# Nanobody substitutions against a bacterial GCN5-related N-acetyltransferase

Target, a bacterial GCN5-related N-acetyltransferase: MLPTIRKATTGDISQIVDFQMNMALETERLELNRDILTAGVTNVLTGDRGASYYMAEIEGTLAGMLMITLEWSDWRNGWVWWIQSVYTRPEFRGKGLYKMLYSHIVNLAEKSEEVSGIRLYVDKTNTSAQKVYKTLGMNGDHYLVYEWMKG

Starting nanobody, numbered sequentially rather than by an antibody scheme: QVQLVESGGGLVQPGGSLRLSCAASGSSFSNLDLGWYRQAPGKQRELVAHITNLGVKEYADSVKGRFTISRDNAKNTVYLQMNSLKPEDTAVYYCNEYQETVYYRNYTYSYTSYSWGQGTQVTVSS

Predicted structure:
Amino acid sequence: MLPTIRKATTGDISQIVDFQMNMALETERLELNRDILTAGVTNVLTGDRGASYYMAEIEGTLAGMLMITLEWSDWRNGWVWWIQSVYTRPEFRGKGLYKMLYSHIVNLAEKSEEVSGIRLYVDKTNTSAQKVYKTLGMNGDHYLVYEWMKG
Amino acid sequence: QVQLVESGGGLVQPGGSLRLSCAASGSSFSNLDLGWYRQAPGKQRELVAHITNLGVKEYADSVKGRFTISRDNAKNTVYLQMNSLKPEDTAVYYCNEYQETVYYRNYTYSYTSYSWGQGTQVTVSS
């Protein structure tokens, strides 16, 4: 078994859409509108939206993904990368795939002079993911995330 | 399919500077990973610099500290600022689009090049 990681291309749109649909159902019990989601994913891959998807493959099969979005930090005169939309297909869980994706993102960030750090948020009830992030050296003690959503 | 056109090459004295430009058309520039390669007569094409869509940069050891790669997504253009030029920098410089794949069992990298420009000549001579 030879895992690989690469940046997504437009050929990945339908699989990214499937991953996002499955993730939303599993974590939010929410069925996303496929047409809206497809347009959104397409806009990331073809537009300048400050976002990128990274795909993990095992033996030629797409097994998981994550998304990076950008936040400018004037305090640091640099970028903070947000890890978003983390998903691993159920049949590929327990194989360290997320750690490989995360390690790849850290390596990219370390190579960039303009990147100051990495952030993410995690569901308060997902204690398993929280333990993983703590083991990876991330600090979850500083902030709560509040949101107001239009509509 | 992206089309790439290089410009800015020329004749320059040792210690001088040039700025190469690579204009892209026909595809979504903002998502592309782009690079500069060079080829001297009788030699294989070699990496000079890479820049990802997120701005992550890599340089060949021979140009570190002297060359800077950058990109302007609003202009669909990637640049190579070349300072402190040496005669061994003489080559045809090519812009390309690439894809990086990382194999985590043995932590090796593979680069696939999709598109190349036609090249611009840089000559460093007294």

Every structure and binding outcome here comes from computation, not from experiment.

## D33Q+Y103F

The binder bearing D33Q+Y103F is predicted to engage the target far less tightly than the starting design does. At the start, binder D33 in CDR1 forms a salt bridge with target K7, and binder Y103 in CDR3 rests against target L2 and T4. Glutamine removes the charge, while phenylalanine keeps the ring and drops only a hydroxyl. The lost charge is the likelier cause, but the substitutions come together and the variant cannot be placed reliably on the target. The starting design remains the current lead.

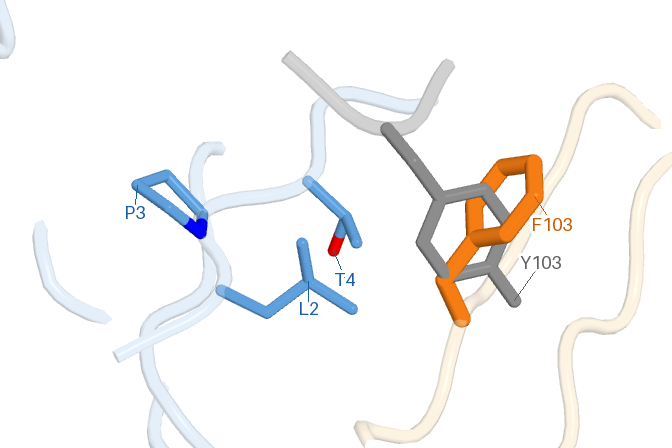
Y103F overlaid on the earlier design's pose, with the old side chain in gray, the new one in orange and target L2, P3 and T4 in blue. Only one of the repeated predictions is pictured each time, with dashes for its possible hydrogen bonds; some don't hold up in repeat predictions, and the text doesn't count them.

## S30R+D33E

There is reason to expect that S30R+D33E makes binding much weaker. In the current lead, binder S30 in CDR1 lies against target D48. Arginine looks like a natural partner for that acid, and glutamate at binder position 33 keeps the charge facing target K7. Both side chains are longer than those they replace, however, and may not fit. No dependable binding geometry emerges to check this, and neither substitution is kept.

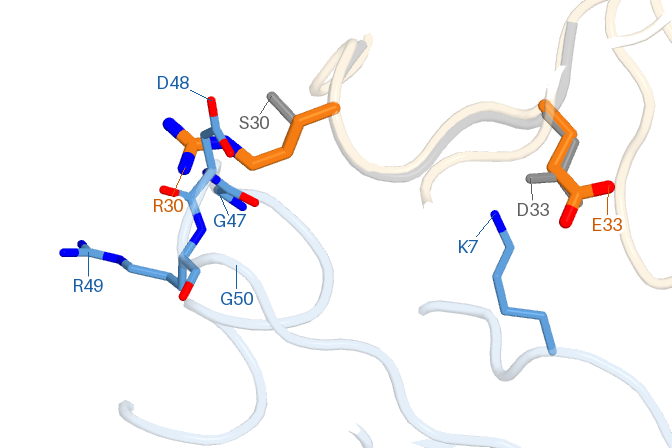
S30R+D33E overlaid on the earlier design's pose, with target K7, G47, D48, R49 and G50.

## Q99T+T112K

For predicted binding, Q99T+T112K is very harmful. Both positions are in CDR3, where binder Q99 leans on target R6 and binder T112 has no persistent contact. Threonine may be too short to replace the glutamine, or the added positive charge may be unwelcome. The modelled complex is too uncertain to separate these explanations, and the current lead stands.

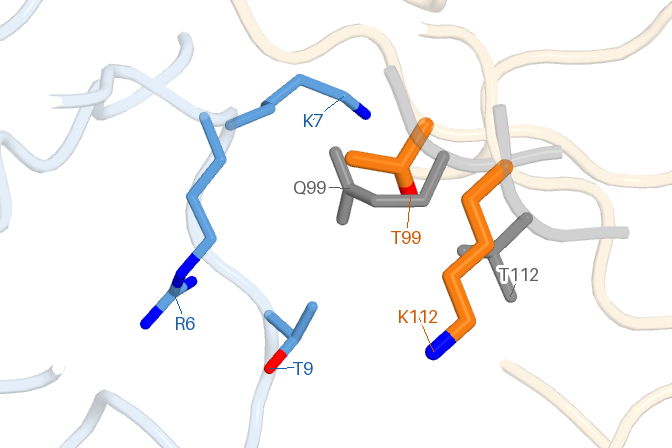
Q99T+T112K, with target R6, K7 and T9.

## V56L+E58Q

Per the model, V56L+E58Q probably impairs recognition of the target severely. In CDR2 of the current lead, V56 sits against target W81 and K111, and binder E58 forms a salt bridge with that same lysine. Leucine adds bulk and glutamine cancels the charge, so either could disturb this patch. The variant has no trustworthy docked arrangement and is dropped.

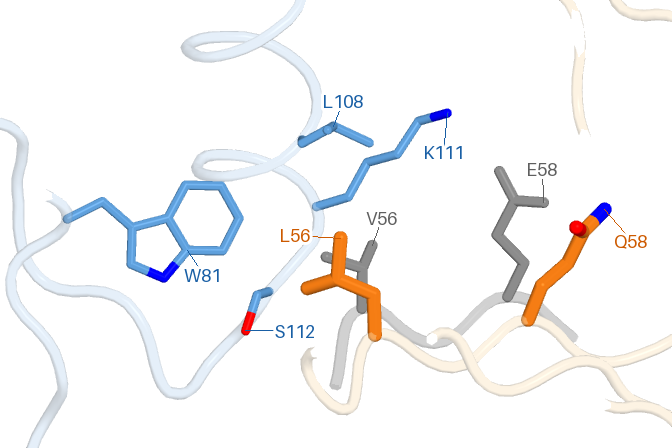
V56L+E58Q, with target W81, L108, K111 and S112.

## Y109R

The binder with Y109R is a stronger predicted hit than the current lead. Binder Y109 in CDR3 hydrogen-bonds to target N107, whereas the arginine loses that bond and puts a positive charge near target K111. Elsewhere, binder Y107 now packs against target N107 and hydrogen-bonds to it, while binder Y104 loses touch with target I5. The arginine's own contacts do not explain the gain, which may come from the loop settling differently. Y109R is carried forward.

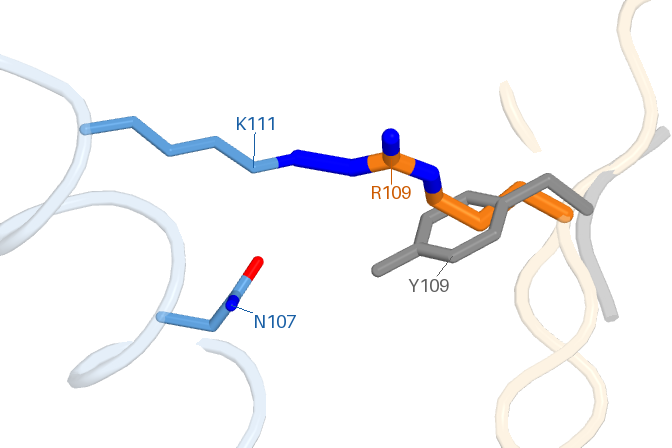
Y109R, with target N107 and K111.

## S30A+N31Y

With S30A+N31Y, the binder is expected to engage the target more tightly than the current lead does. Alanine at CDR1 position 30 stays against target D48 but gives up the serine's hydrogen bonds to the backbone of target G47 and D48.

Binder N31 has a backbone hydrogen bond to target K7 and packs only against target L45. Tyrosine keeps that bond, spreads across target K7, A8, V44, L45 and S52, and adds a hydrogen bond to the A8 backbone. Binder N53 also gains a hydrogen bond to target K7. A large ring with a polar tip plausibly suits this partly hydrophobic site, although the variant does not isolate its contribution. Both substitutions join the current lead.

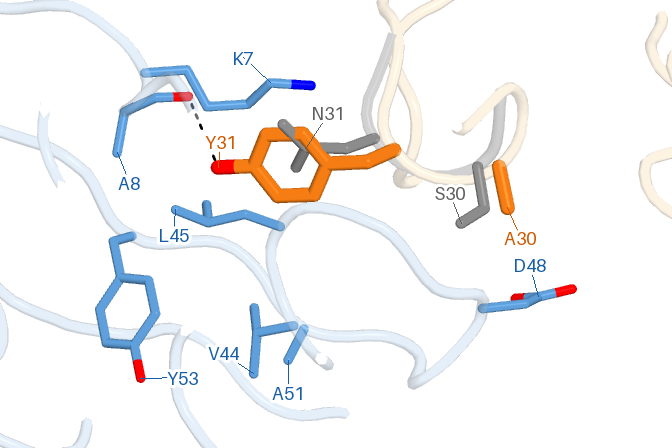
S30A+N31Y, with target K7, A8, V44, L45, D48, A51 and Y53.

## Y104M

There is reason to expect that Y104M makes binding stronger. In the current lead, binder Y104 in CDR3 makes a main-chain hydrogen bond with target P3 and contacts target P3 and M100. Methionine preserves all of this and also reaches target I5. Its flexible, nonpolar chain probably follows this hydrophobic surface better than a rigid ring can. Y104M is kept.

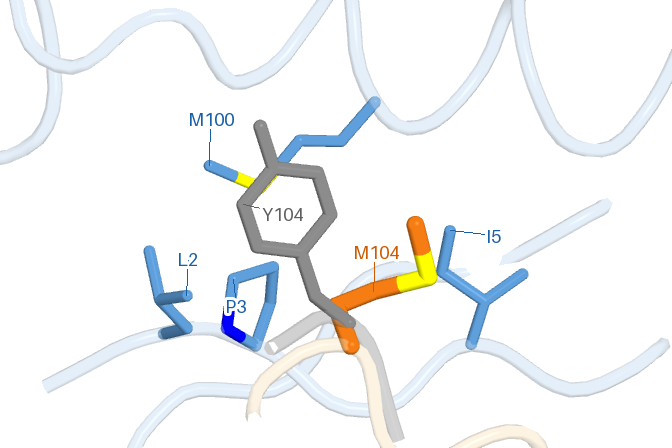
Y104M, with target L2, P3, I5 and M100.

## Y114L

For modelled binding, Y114L is essentially inconsequential. Neither tyrosine nor leucine at this CDR3 position holds a lasting contact with the target, which is consistent with the ring being dispensable. The current lead keeps Y114.

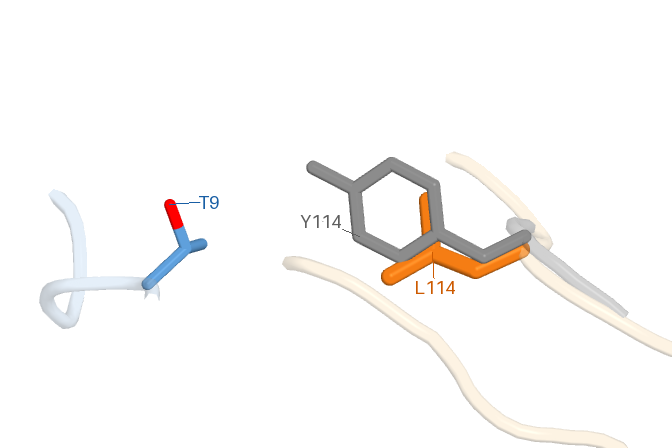
Y114L, with target T9.

## Y31L+M104Y

According to the model, Y31L+M104Y probably impairs recognition by a wide margin. Leucine at binder position 31 retains the backbone hydrogen bond to target K7 but lies against target L45, T46 and G47. It gives up the tyrosine's packing with target K7, A8, V44 and S52, along with the bond to A8. Back at binder position 104, tyrosine keeps the main-chain bond to target P3 but packs only against target M100.

CDR2 is affected too: binder N53 loses a hydrogen bond to the backbone of target A51, and binder L54 loses contact with target I68. Poorer packing at both substituted sites probably contributes, and the variant is set aside.

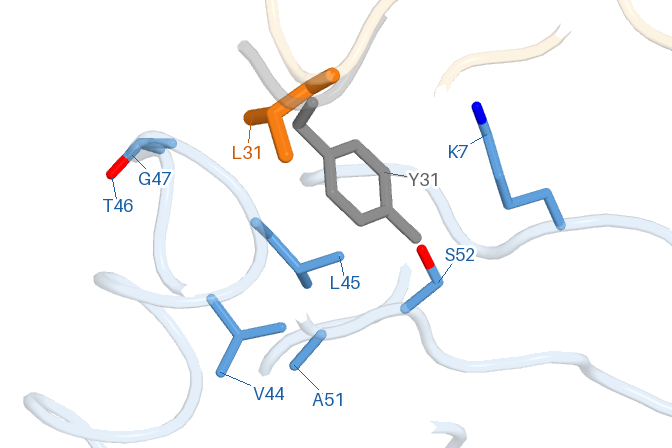
Y31L, with target K7, V44, L45, T46, G47, A51 and S52.

## T52I+R105E

The binder with T52I+R105E is computed to be a stronger hit than the current lead. Binder T52 in CDR2 has no stable partner, whereas isoleucine reaches L108 on a target helix and makes a hydrophobic contact. In CDR3, binder R105 only grazes target L2 and P3, while glutamate settles against L2. Binder E58 also gains packing against target K111.

The new glutamate forms no salt bridge, so closer fit is an easier explanation than charge pairing. How the benefit divides between the substitutions is unknown, and both are carried forward.

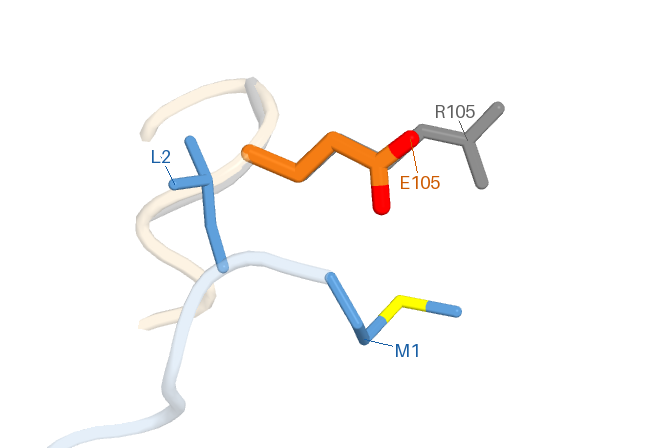
R105E, with target M1 and L2.

## L32Q

The predicted effect of L32Q on binding is neutral. Leucine and glutamine at this CDR1 position both merely brush target K7, so the change in polarity probably has little to act on. Binder V56 picks up a contact with target S112 without evident benefit. The current lead is unchanged.

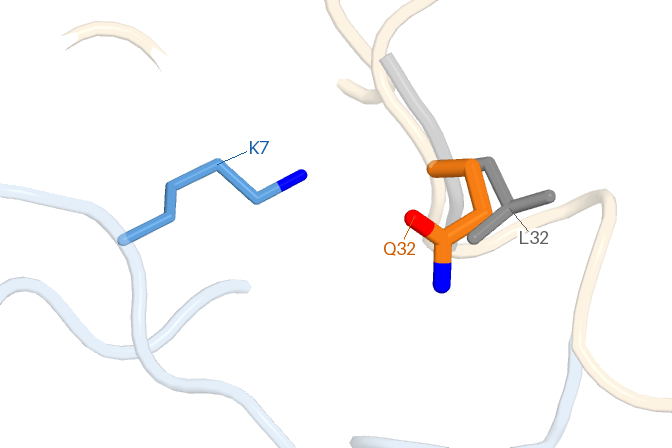
L32Q, with target K7.

## S28D

The binder bearing S28D is predicted to engage the target about as tightly as the current lead does. Binder S28 in CDR1 skims target L45 and T46, and aspartate rests more fully on T46. Binder L54 and V56 gain contacts with target A51 and S112, respectively, while binder Y31 and E58 lose packing against target A8 and K111. These small shifts may cancel out, and S28D is not adopted.

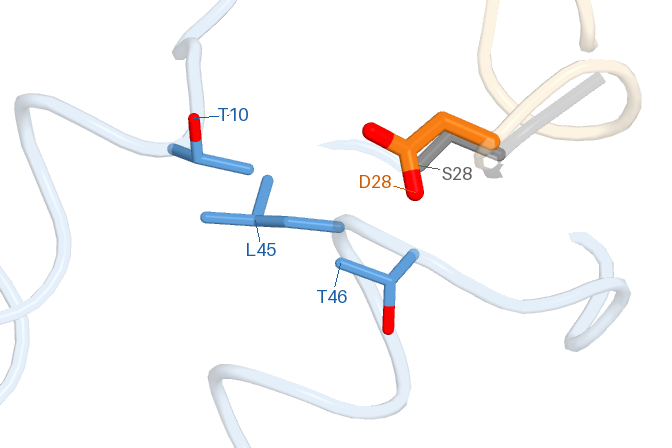
S28D, with target T10, L45 and T46.

## Y31S+Q99T

Y31S+Q99T can be expected to make binding weaker. Serine at binder position 31 keeps the backbone hydrogen bond to target K7 and finds another to the backbone of target L45, but the tyrosine's broad packing and its bond to target A8 disappear. Binder Q99 lies along target R6 and hydrogen-bonds to the K7 backbone, whereas threonine only just reaches target T9. Binder N53 also loses its bond to target A51.

Both replacements seem too short to do the work of the residues they displace, though their shares of the loss cannot be separated. Neither is kept.

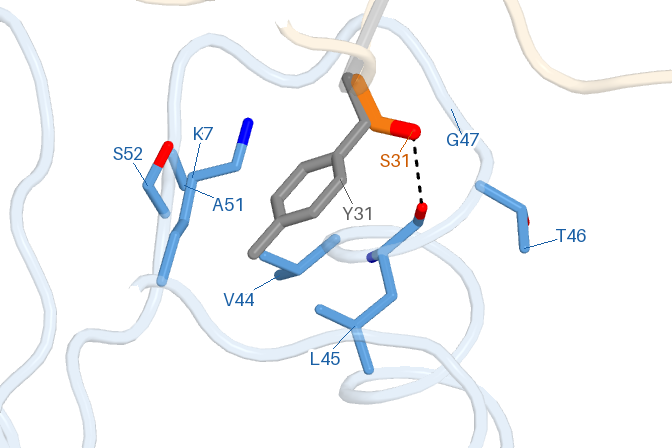
Y31S, with target K7, V44, L45, T46, G47, A51 and S52.

## K57W+E100Q

For computed binding, K57W+E100Q is highly damaging. Binder K57 in CDR2 has only a glancing contact with target K111, and tryptophan lies against target E114 instead. At CDR3 position 100, glutamate and glutamine alike sit at the fringe of target I5, R6, K7 and H104. Binder V56 gains contact with target S112, and binder E58 loses its packing against target K111.

These changes do not account for so large a drop. Binder E100 may offer longer-range attraction to target R6 and K7, or tryptophan may strain CDR2. The current lead stays as it is.

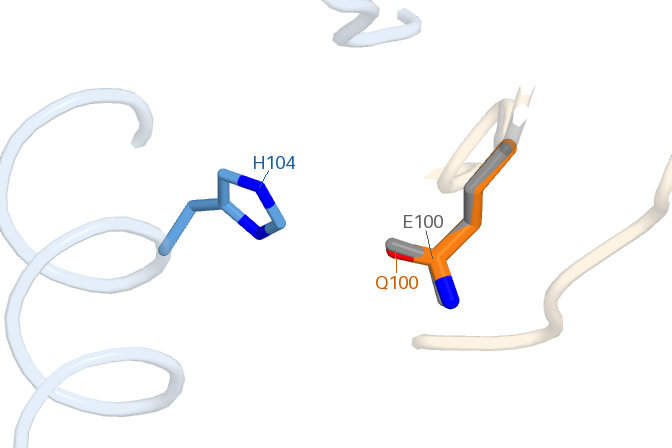
E100Q, with target H104.

## T101W

Per the model, T101W probably leaves recognition of the target intact. Binder T101 in CDR3 contacts target T4, and tryptophan extends along the same strand to cover R6 as well. Binder V56 again picks up target S112. There appears to be room for a large ring, but the added contact brings no clear advantage, and T101 is retained.

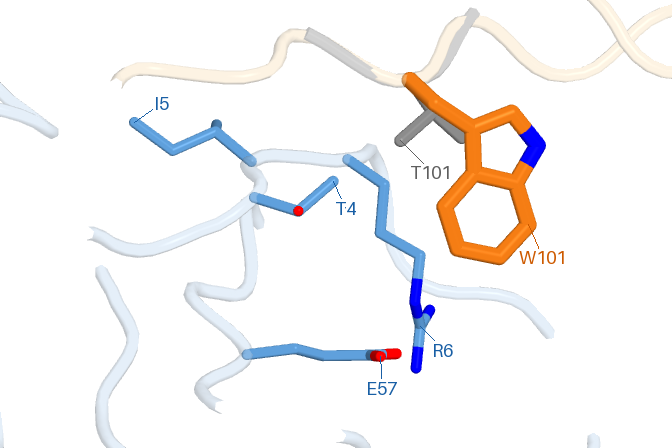
T101W, with target T4, I5, R6 and E57.

## S30A+N31Y+T52I+Y104M+R105E+Y109R

The best design overall carries these six substitutions. It is predicted to bind far better than the starting nanobody, and its interface is modelled with confidence.

Final sequence: QVQLVESGGGLVQPGGSLRLSCAASGSSFAYLDLGWYRQAPGKQRELVAHIINLGVKEYADSVKGRFTISRDNAKNTVYLQMNSLKPEDTAVYYCNEYQETVYMENYTRSYTSYSWGQGTQVTVSS

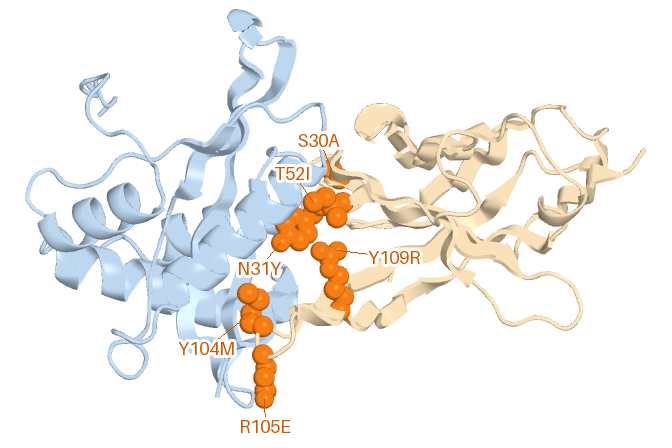
The whole final complex, with the target in pale blue, the binder in pale orange and the side chains that differ from the start as orange spheres.

## What this target wants from a binder

In CDR1, the predictions favor tyrosine at position 31, covering target K7, A8, V44, L45 and S52, alongside a small residue at 30 and an aspartate at 33 paired with target K7. In CDR2, they favor hydrophobic side chains at 52, 54 and 56 against the surface that includes target I68, L70, W81 and L108. Binder N53 supplies hydrogen bonds, and binder E58 pairs with target K111.

In CDR3, the main chain of binder V102 and M104 bonds to the target strand at I5 and P3. The predictions prefer flexible, nonpolar methionine to tyrosine at 104, and arginine to tyrosine at 109, each on the evidence of a single substitution. Glutamine at 99 and glutamate at 105 have support only from paired changes.

The predictions argue against variants that shrink binder Y31 or Q99, alter D33, or neutralize E58 or E100, although each of these changes is tested only alongside another. The substitutions tried at binder positions 28, 32, 101 and 114 make little difference, so an extra contact alone is no reason to expect tighter binding.